Client: My target is human mitochondrial genome maintenance exonuclease 1 (MGME1): VPQNWFPIFNPERSDKPNASDPSVPLKIPLQRNVIPSVTRVLQQTMTKQQVFLLERWKQRMILELGEDGFKEYTSNVFLQGKRFHEALESILSPQETLKERDENLLKSGYIESVQHILKDVSGVRALESAVQHETLNYIGLLDCVAEYQGKLCVIDWKTSEKPKPFIQSTFDNPLQVVAYMGAMNHDTNYSFQVQCGLIVVAYKDGSPAHPHFMDAELCSQYWTKWLLRLEEYTEKKKNQ

My starting minibinder is: SPELAEELVQSIEWLAKEVEELLRMGDLWYAAWMARMAVDFAEDLGDPELVRRAAELIVRLARIAGRPELVEEAIRVFEELARRNPDPEIREIAEEAIRRLREL

Here is the predicted structure of the unmutated complex.
Amino acid sequence: VPQNWFPIFNPERSDKPNASDPSVPLKIPLQRNVIPSVTRVLQQTMTKQQVFLLERWKQRMILELGEDGFKEYTSNVFLQGKRFHEALESILSPQETLKERDENLLKSGYIESVQHILKDVSGVRALESAVQHETLNYIGLLDCVAEYQGKLCVIDWKTSEKPKPFIQSTFDNPLQVVAYMGAMNHDTNYSFQVQCGLIVVAYKDGSPAHPHFMDAELCSQYWTKWLLRLEEYTEKKKNQ
Amino acid sequence: SPELAEELVQSIEWLAKEVEELLRMGDLWYAAWMARMAVDFAEDLGDPELVRRAAELIVRLARIAGRPELVEEAIRVFEELARRNPDPEIREIAEEAIRRLREL
């Protein structure tokens, strides 16, 4: 139980949509500052077991591929993820046309994988947008805020080369989502709030993506775990 | 090496505890993902007792979830394990897990 619990929901913020919607999704730029990012907090508070499992996976990959092969593999995974997020931002942006996009971005197995999910996504409110929790003092960059099957969600897009997802990012992905959610709900750049999360795992071979919906109750439970990680991070920095 | 084996045991036990917590929270998807990791790492170690413990996590998860597609996926996991693993004790553990899953 965190020592300094703080609510994920902002009771001072209206739960009703504002009638004056902007014509484009919000894209708040990241600010240079000294407060930690969500991903840094999570990376710096990994358990001993999480660190060991990641290192074990890396060593097995290096044994299989060689050091140069592993470097090429990780570089390619990073590039594919970047292209996937760029394609999704382009697809979900109402201001862009297909002619303004690199057509090769649309010919990805990952994009094929998410097509059935995208049919259920509407009302895009934010894309690749910075969030800051002004009270708890952390920042993040969320992928998307939109309605999924009628529920407003913070949506996080992940790629996976079946059957072994990239281990580093999957242990804590629900914490990342709820941390962004809490930050957005308490960020003055946003006039609305969100209680649900969605993690979408897309597959390289185009197999149907898995949507992992997190309702408000589940998000609240993950929020408590996020607060513990943030508290642990803060204690580490005091002792440095 | 003995140090590597002990770290794997501790990590698999940690995964088992995380699976129980995720089940308590009702997050069946992440529970299944971590349970699969526990099996994968237990097989890497080659320790039949740890494989049995990881298999029990998957069977318990499938029972609680009550989802036919999760049962079918769990069966495929253990069919692969039984087919490829040279240790007859591990193959028997996989086959017993399959029998229990088919009763669901």
């Amino acid at each position: 139980v965190p020592q300094n619990w703080f609510p994920i929901f902002n009771p001072e913020r209206s739960d009703k949509p504002n009638a004056s919607d902007p014509s484009v999704p919000l894209k708040i730029p990241l600010q240079r500052n000294v407060i930690p990012s969500v991903t840094r907090v999570l990376q710096q508070t990994m358990t001993k077991q999480q660190v060991f499992l990641l290192e074990r996976w890396k060593q097995r990959m290096i044994l299989e591929l060689g050091e140069d092969g592993f470097k090429e593999y990780t570089s390619n995974v990073f590039l594919q993820g970047k292209r996937f997020h760029e394609a999704l931002e382009s697809i979900l942006s109402p201001q862009e046309t297909l002619k303004e996009r690199d057509e090769n971005l649309l010919k990805s197995g990952y994009i094929e994988s998410v097509q059935h999910i995208l049919k259920d996504v509407s009302g895009v409110r934010a894309l690749e947008s910075a969030v800051q929790h002004e009270t708890l003092n952390y920042i993040g960059l969320l992928d998307c805020v939109a309605e999924y099957q009628g529920k407003l969600c913070v949506i996080d897009w992940k790629t996976s080369e079946k059957p072994k997802p990239f281990i580093q990012s999957t242990f804590d992905n629900p914490l990342q989502v709820v941390a962004y959610m809490g930050a957005m709900n308490h960020d003055t750049n946003y006039s609305f709030q969100v209680q649900c999360g969605l993690i979408v795992v897309a597959y390289k071979d185009g197999s149907p993506a898995h949507p992992h919906f997190m309702d408000a109750e589940l998000c609240s439970q993950y929020w408590t775990k996020w607060l513990l990680r943030l508290e642990e991070y803060t204690e580490k920095k005091k002792n440095q | 090496s003995p140090e590597l084996a002990e770290e794997l045991v501790q990590s698999i036990e940690w995964l088992a505890k995380e699976v129980e917590e995720l089940l308590r929270m009702g997050d069946l998807w992440y529970a299944a993902w971590m349970a699969r990791m526990a099996v994968d790492f237990a097989e890497d170690l080659g320790d039949p007792e740890l494989v049995r413990r990881a298999a029990e996590l998957i069977v318990r998860l499938a029972r609680i979830a009550g989802r036919p597609e999760l049962v079918e996926e769990a069966i495929r996991v253990f069919e692969e394990l039984a087919r490829r693993n040279p240790d007859p004790e591990i193959r028997e553990i996989a086959e017993e897990a399959i029998r229990r899953l088919r009763e669901l």

How does it sit?

Consultant: Its first helix lies against target Phe52, Leu53 and Phe171 and reaches Tyr222 and Lys225. Binder Asp27, in the following loop, hydrogen-bonds to target His212 and Tyr222, and the second helix covers target Ile167 and Phe171. All structures and binding effects discussed here are predicted rather than measured.

Client: What does mutating binder methionine 37 to leucine do?

Consultant: It is predicted to be tolerated, leaving the baseline unchanged. Either hydrophobic side chain reaches from helix 2 to target Ile167 and Phe171, which may explain the tie.

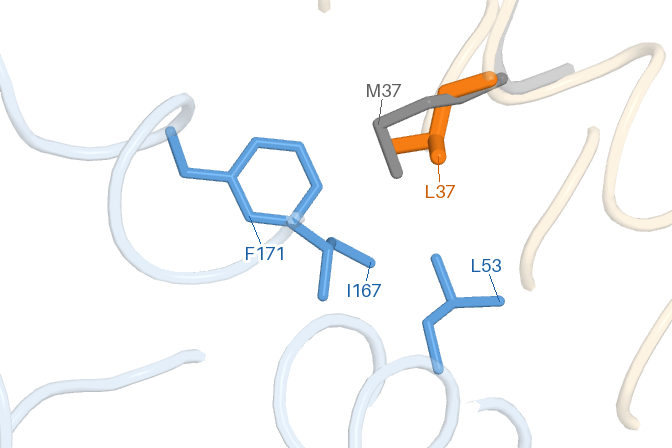
Methionine 37 (gray) to leucine (orange), with target Leu53, Ile167 and Phe171 in blue. Here and below, any dashes link polar atoms that lie close in one sampled model; the text goes by what most predictions agree on, which may be fewer bonds.

Client: And leucine 61 to valine?

Consultant: This mutant ranks higher and becomes the baseline. Neither residue, in helix 3, has a lasting target contact, so the smaller side chain may instead suit the binder's own packing.

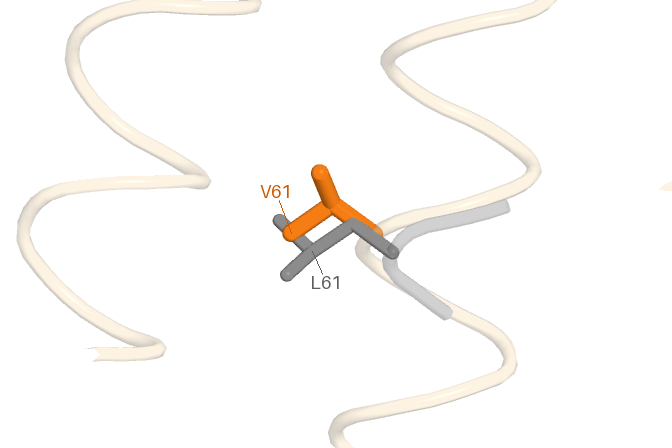
Leucine 61 to valine, with no target residue nearby.

Client: Isoleucine 12 to valine with alanine 16 to leucine?

Consultant: The pair ranks about level and is not kept. Neither helix 1 position engages the target. Elsewhere, binder Trp33 trades target Pro165 for Val201, and binder Tyr30 meets target Ile199 but loses a hydrogen bond to Asn173, changes that may cancel.

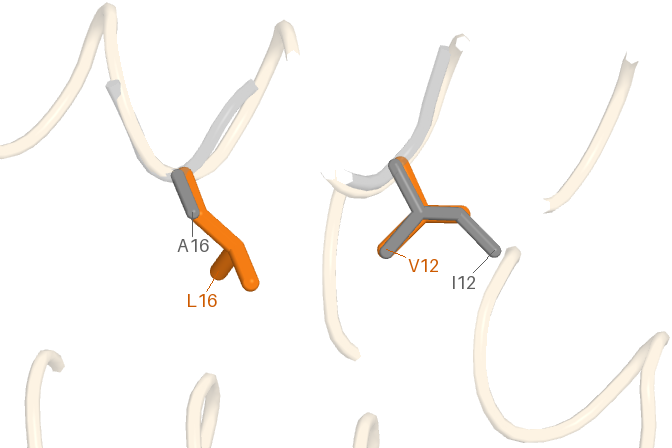
Isoleucine 12 to valine and alanine 16 to leucine, with no target residue nearby.

Client: Valine 51 to isoleucine with alanine 54 to valine?

Consultant: Predicted affinity is about the same, so the baseline stays. Both add bulk to helix 3, off the interface. Binder Tyr30 gains a hydrogen bond to the backbone of target Phe171, while binder Trp29 loses one to target His210.

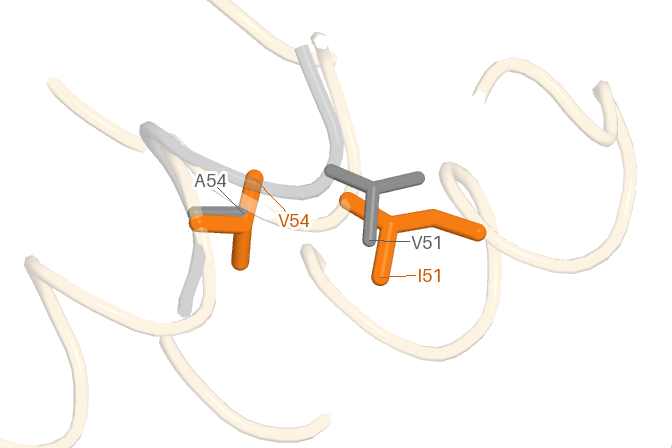
Valine 51 to isoleucine and alanine 54 to valine, with no target residue nearby.

Client: What about leucine 23 to alanine?

Consultant: It is predicted to be severely damaging and is dropped. Neither residue engages the target, though binder Asp40 loses its salt bridge to target Arg60. Perhaps this helix 1 leucine supports the fold in a way the small alanine cannot.

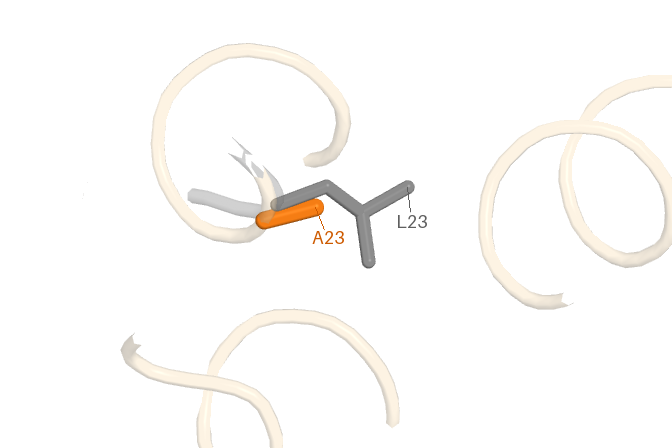
Leucine 23 to alanine, with no target residue nearby.

Client: Alanine 32 to isoleucine?

Consultant: That is computed to be unfavorable, so alanine stays. Position 32 makes no stable target contact, but its helix 2 neighbors Trp29, Tyr30 and Trp33 lose interactions with target His212, Asn173 and Pro165, respectively. Added bulk may displace them in this setting.

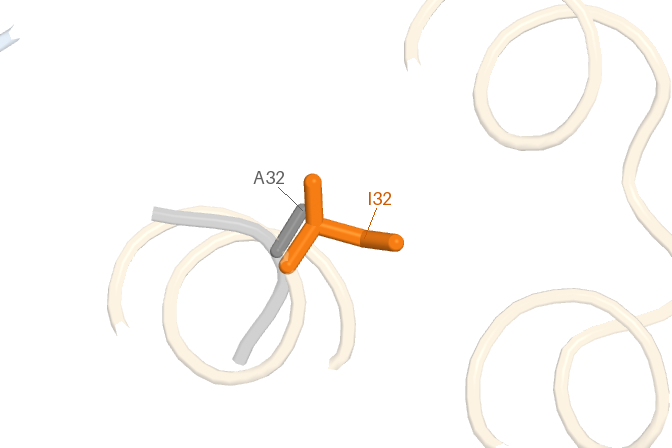
Alanine 32 to isoleucine, with no target residue nearby.

Client: Suppose alanine 32 to isoleucine comes with arginine 36 to leucine and valine 39 to alanine?

Consultant: The combination is predicted to be tolerated, without replacing the baseline. Leu36 gives up arginine's glancing contact with target Lys164 and Pro165. The added helix 2 mutations seem to offset the isoleucine's cost, though their roles cannot be separated.

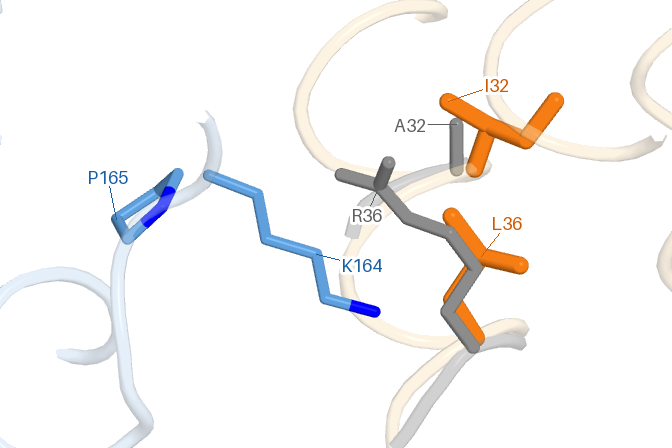
Arginine 36 to leucine and alanine 32 to isoleucine, with target Lys164 and Pro165.

Client: Alanine 16 to leucine with arginine 36 to glutamine?

Consultant: This ranks slightly higher, and both carry forward. Leu16 stays off the target, while Gln36 grazes target Lys164. A neutral side chain may suit that lysine better than a positive one, but neither mutation is tested alone.

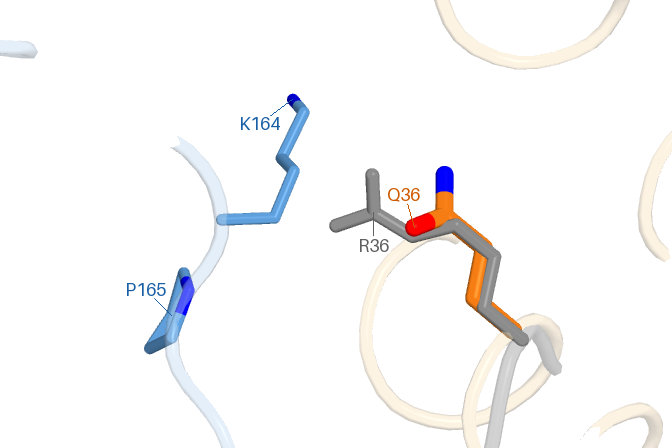
Arginine 36 to glutamine, with target Lys164 and Pro165.

Client: Leucine 16 to alanine, alanine 32 to valine and glutamine 36 to arginine?

Consultant: Predicted affinity is far lower, and the baseline holds. None of the new residues settles against the target, and binder Asp40 and Phe41 both lose target Arg60. Undoing a slight gain seems too little to explain this, so the branched valine may contribute.

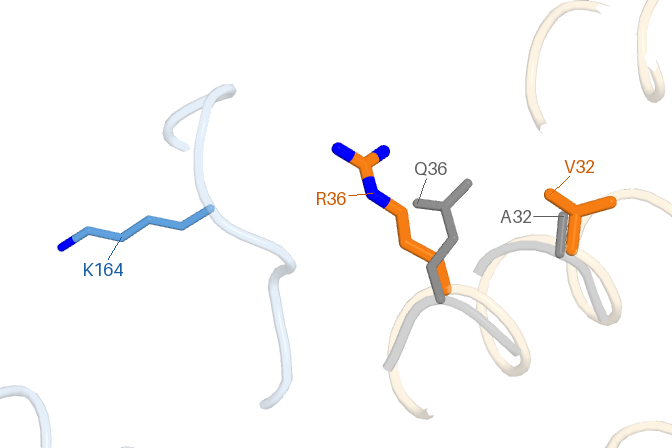
Glutamine 36 to arginine and alanine 32 to valine, with target Lys164.

Client: Leucine 16 to alanine and glutamine 36 to arginine, now with glutamate 20 to isoleucine?

Consultant: These are predicted to impair binding and are set aside. Positions 16 and 20 stay off the target. Arg36 rests against target Lys164 and Pro165, bringing positive charges together, while the binder loses its hydrogen bond to target His210 and Asp40's salt bridge to target Arg60.

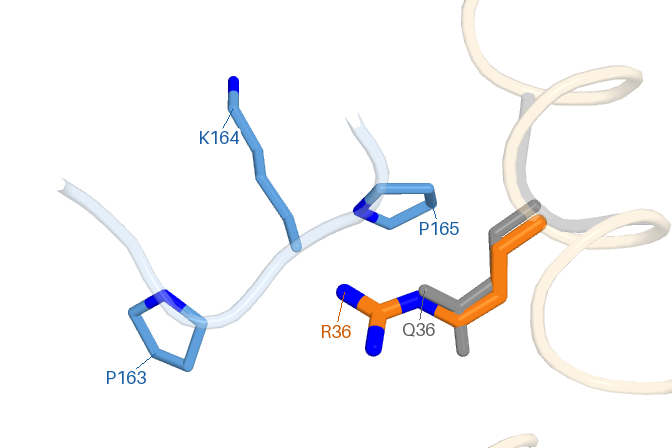
Glutamine 36 to arginine, with target Pro163, Lys164 and Pro165.

Client: Glutamate 73 to glutamine?

Consultant: It is computed to be neutral and is not adopted. This helix 4 position loses its charge and its contact with target Lys164, suggesting that the contact matters little.

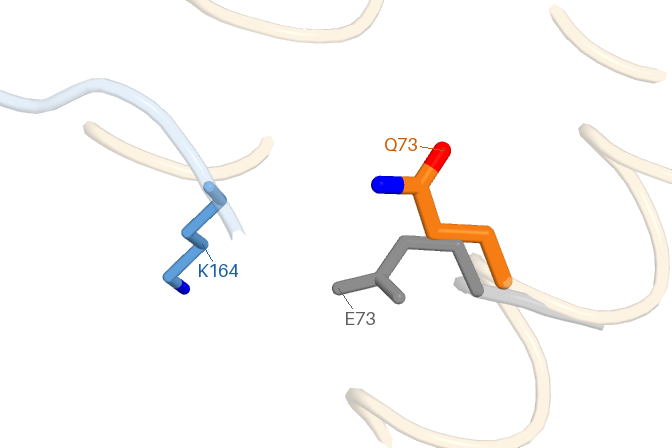
Glutamate 73 to glutamine, with target Lys164.

Client: Tyrosine 30 to histidine?

Consultant: It ranks about the same, so tyrosine remains. Both rings lie against target Pro174 and His212. Histidine replaces a hydrogen bond to the backbone of target Thr170 with one to His212, plausibly an even exchange.

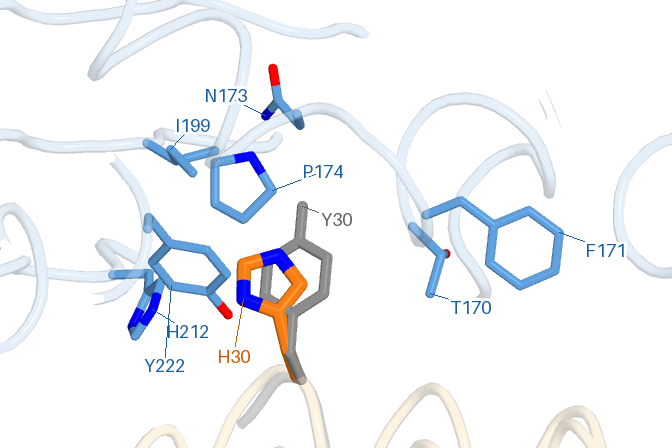
Tyrosine 30 to histidine, with target residues including Thr170, Pro174 and His212.

Client: Methionine 37 to leucine with isoleucine 58 to leucine?

Consultant: The pair is predicted to be advantageous and becomes the baseline. Leu37 keeps target Ile167 and Phe171 and adds Pro165, while position 58, in helix 3, stays off the interface. Since Leu37 alone is neutral on the starting design, the gain may depend on Leu58 or on the mutations already adopted.

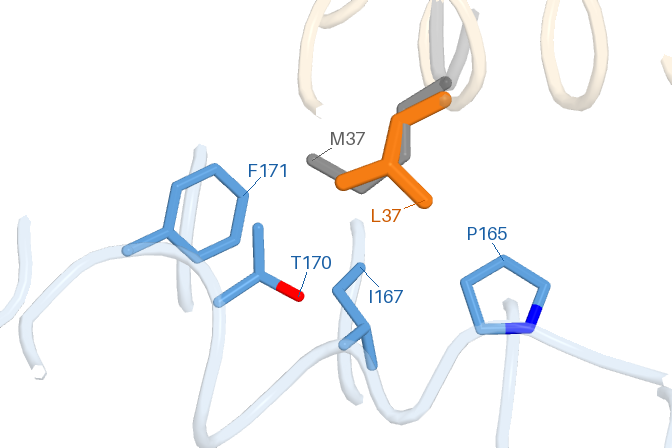
Methionine 37 to leucine, with target Pro165, Ile167, Thr170 and Phe171.

Client: Leucine 16 to alanine, glutamine 36 to arginine and leucine 37 to methionine?

Consultant: This mutant ranks lower and is discarded. Ala16 makes no lasting target contact, Met37 loses target Pro165, and Arg36 puts a positive charge beside target Lys164. Poorer packing and repulsion could both contribute.

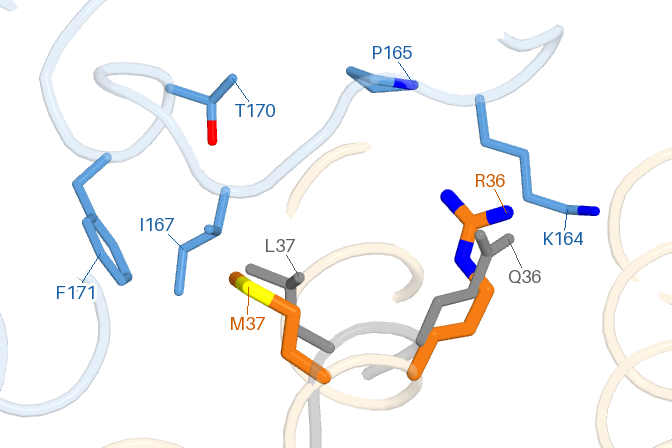
Leucine 37 to methionine and glutamine 36 to arginine, with target residues including Lys164, Pro165 and Phe171.

Client: Which design is best overall?

Consultant: The one carrying Leu16, Gln36, Leu37, Leu58 and Val61, which ranks far above the start and has a confidently predicted interface: SPELAEELVQSIEWLLKEVEELLRMGDLWYAAWMAQLAVDFAEDLGDPELVRRAAELLVRVARIAGRPELVEEAIRVFEELARRNPDPEIREIAEEAIRRLREL

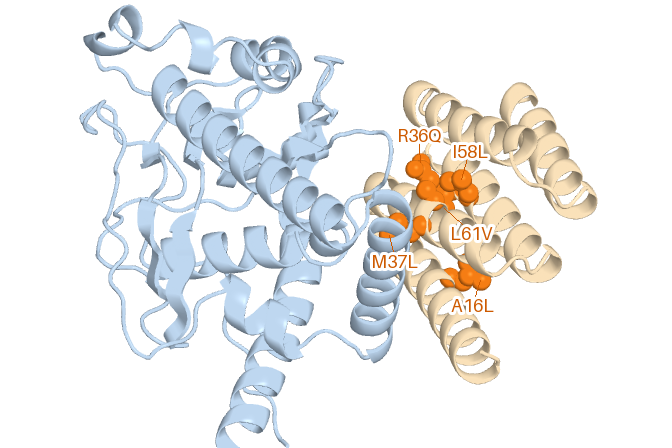
The final complex, with the target pale blue, the binder pale orange and the changed side chains as orange spheres.

Client: So what does this target want?

Consultant: The predictions favor a hydrophobic center, with binder Trp14, Leu15, Met34, Leu37 and Phe41 covering target Leu53, Ile167 and Phe171. Beside it, binder Asp27, Trp29 and a hydrogen-bonding ring at position 30 engage the patch around target His210, His212 and Tyr222. Acidic residues meet the positive ones: binder Glu21 pairs with target Lys225, and binder Asp40 and Asp44 with target Arg60. Of these binder positions, only 30 and 37 are probed by mutation.

Away from the interface, the predictions favor Leu23, Val61 and, in combination with the other adopted mutations, Leu16 and Leu58. They argue against trimming position 23 to alanine or enlarging position 32 on its own, and more tentatively against a positive charge at position 36, beside target Lys164.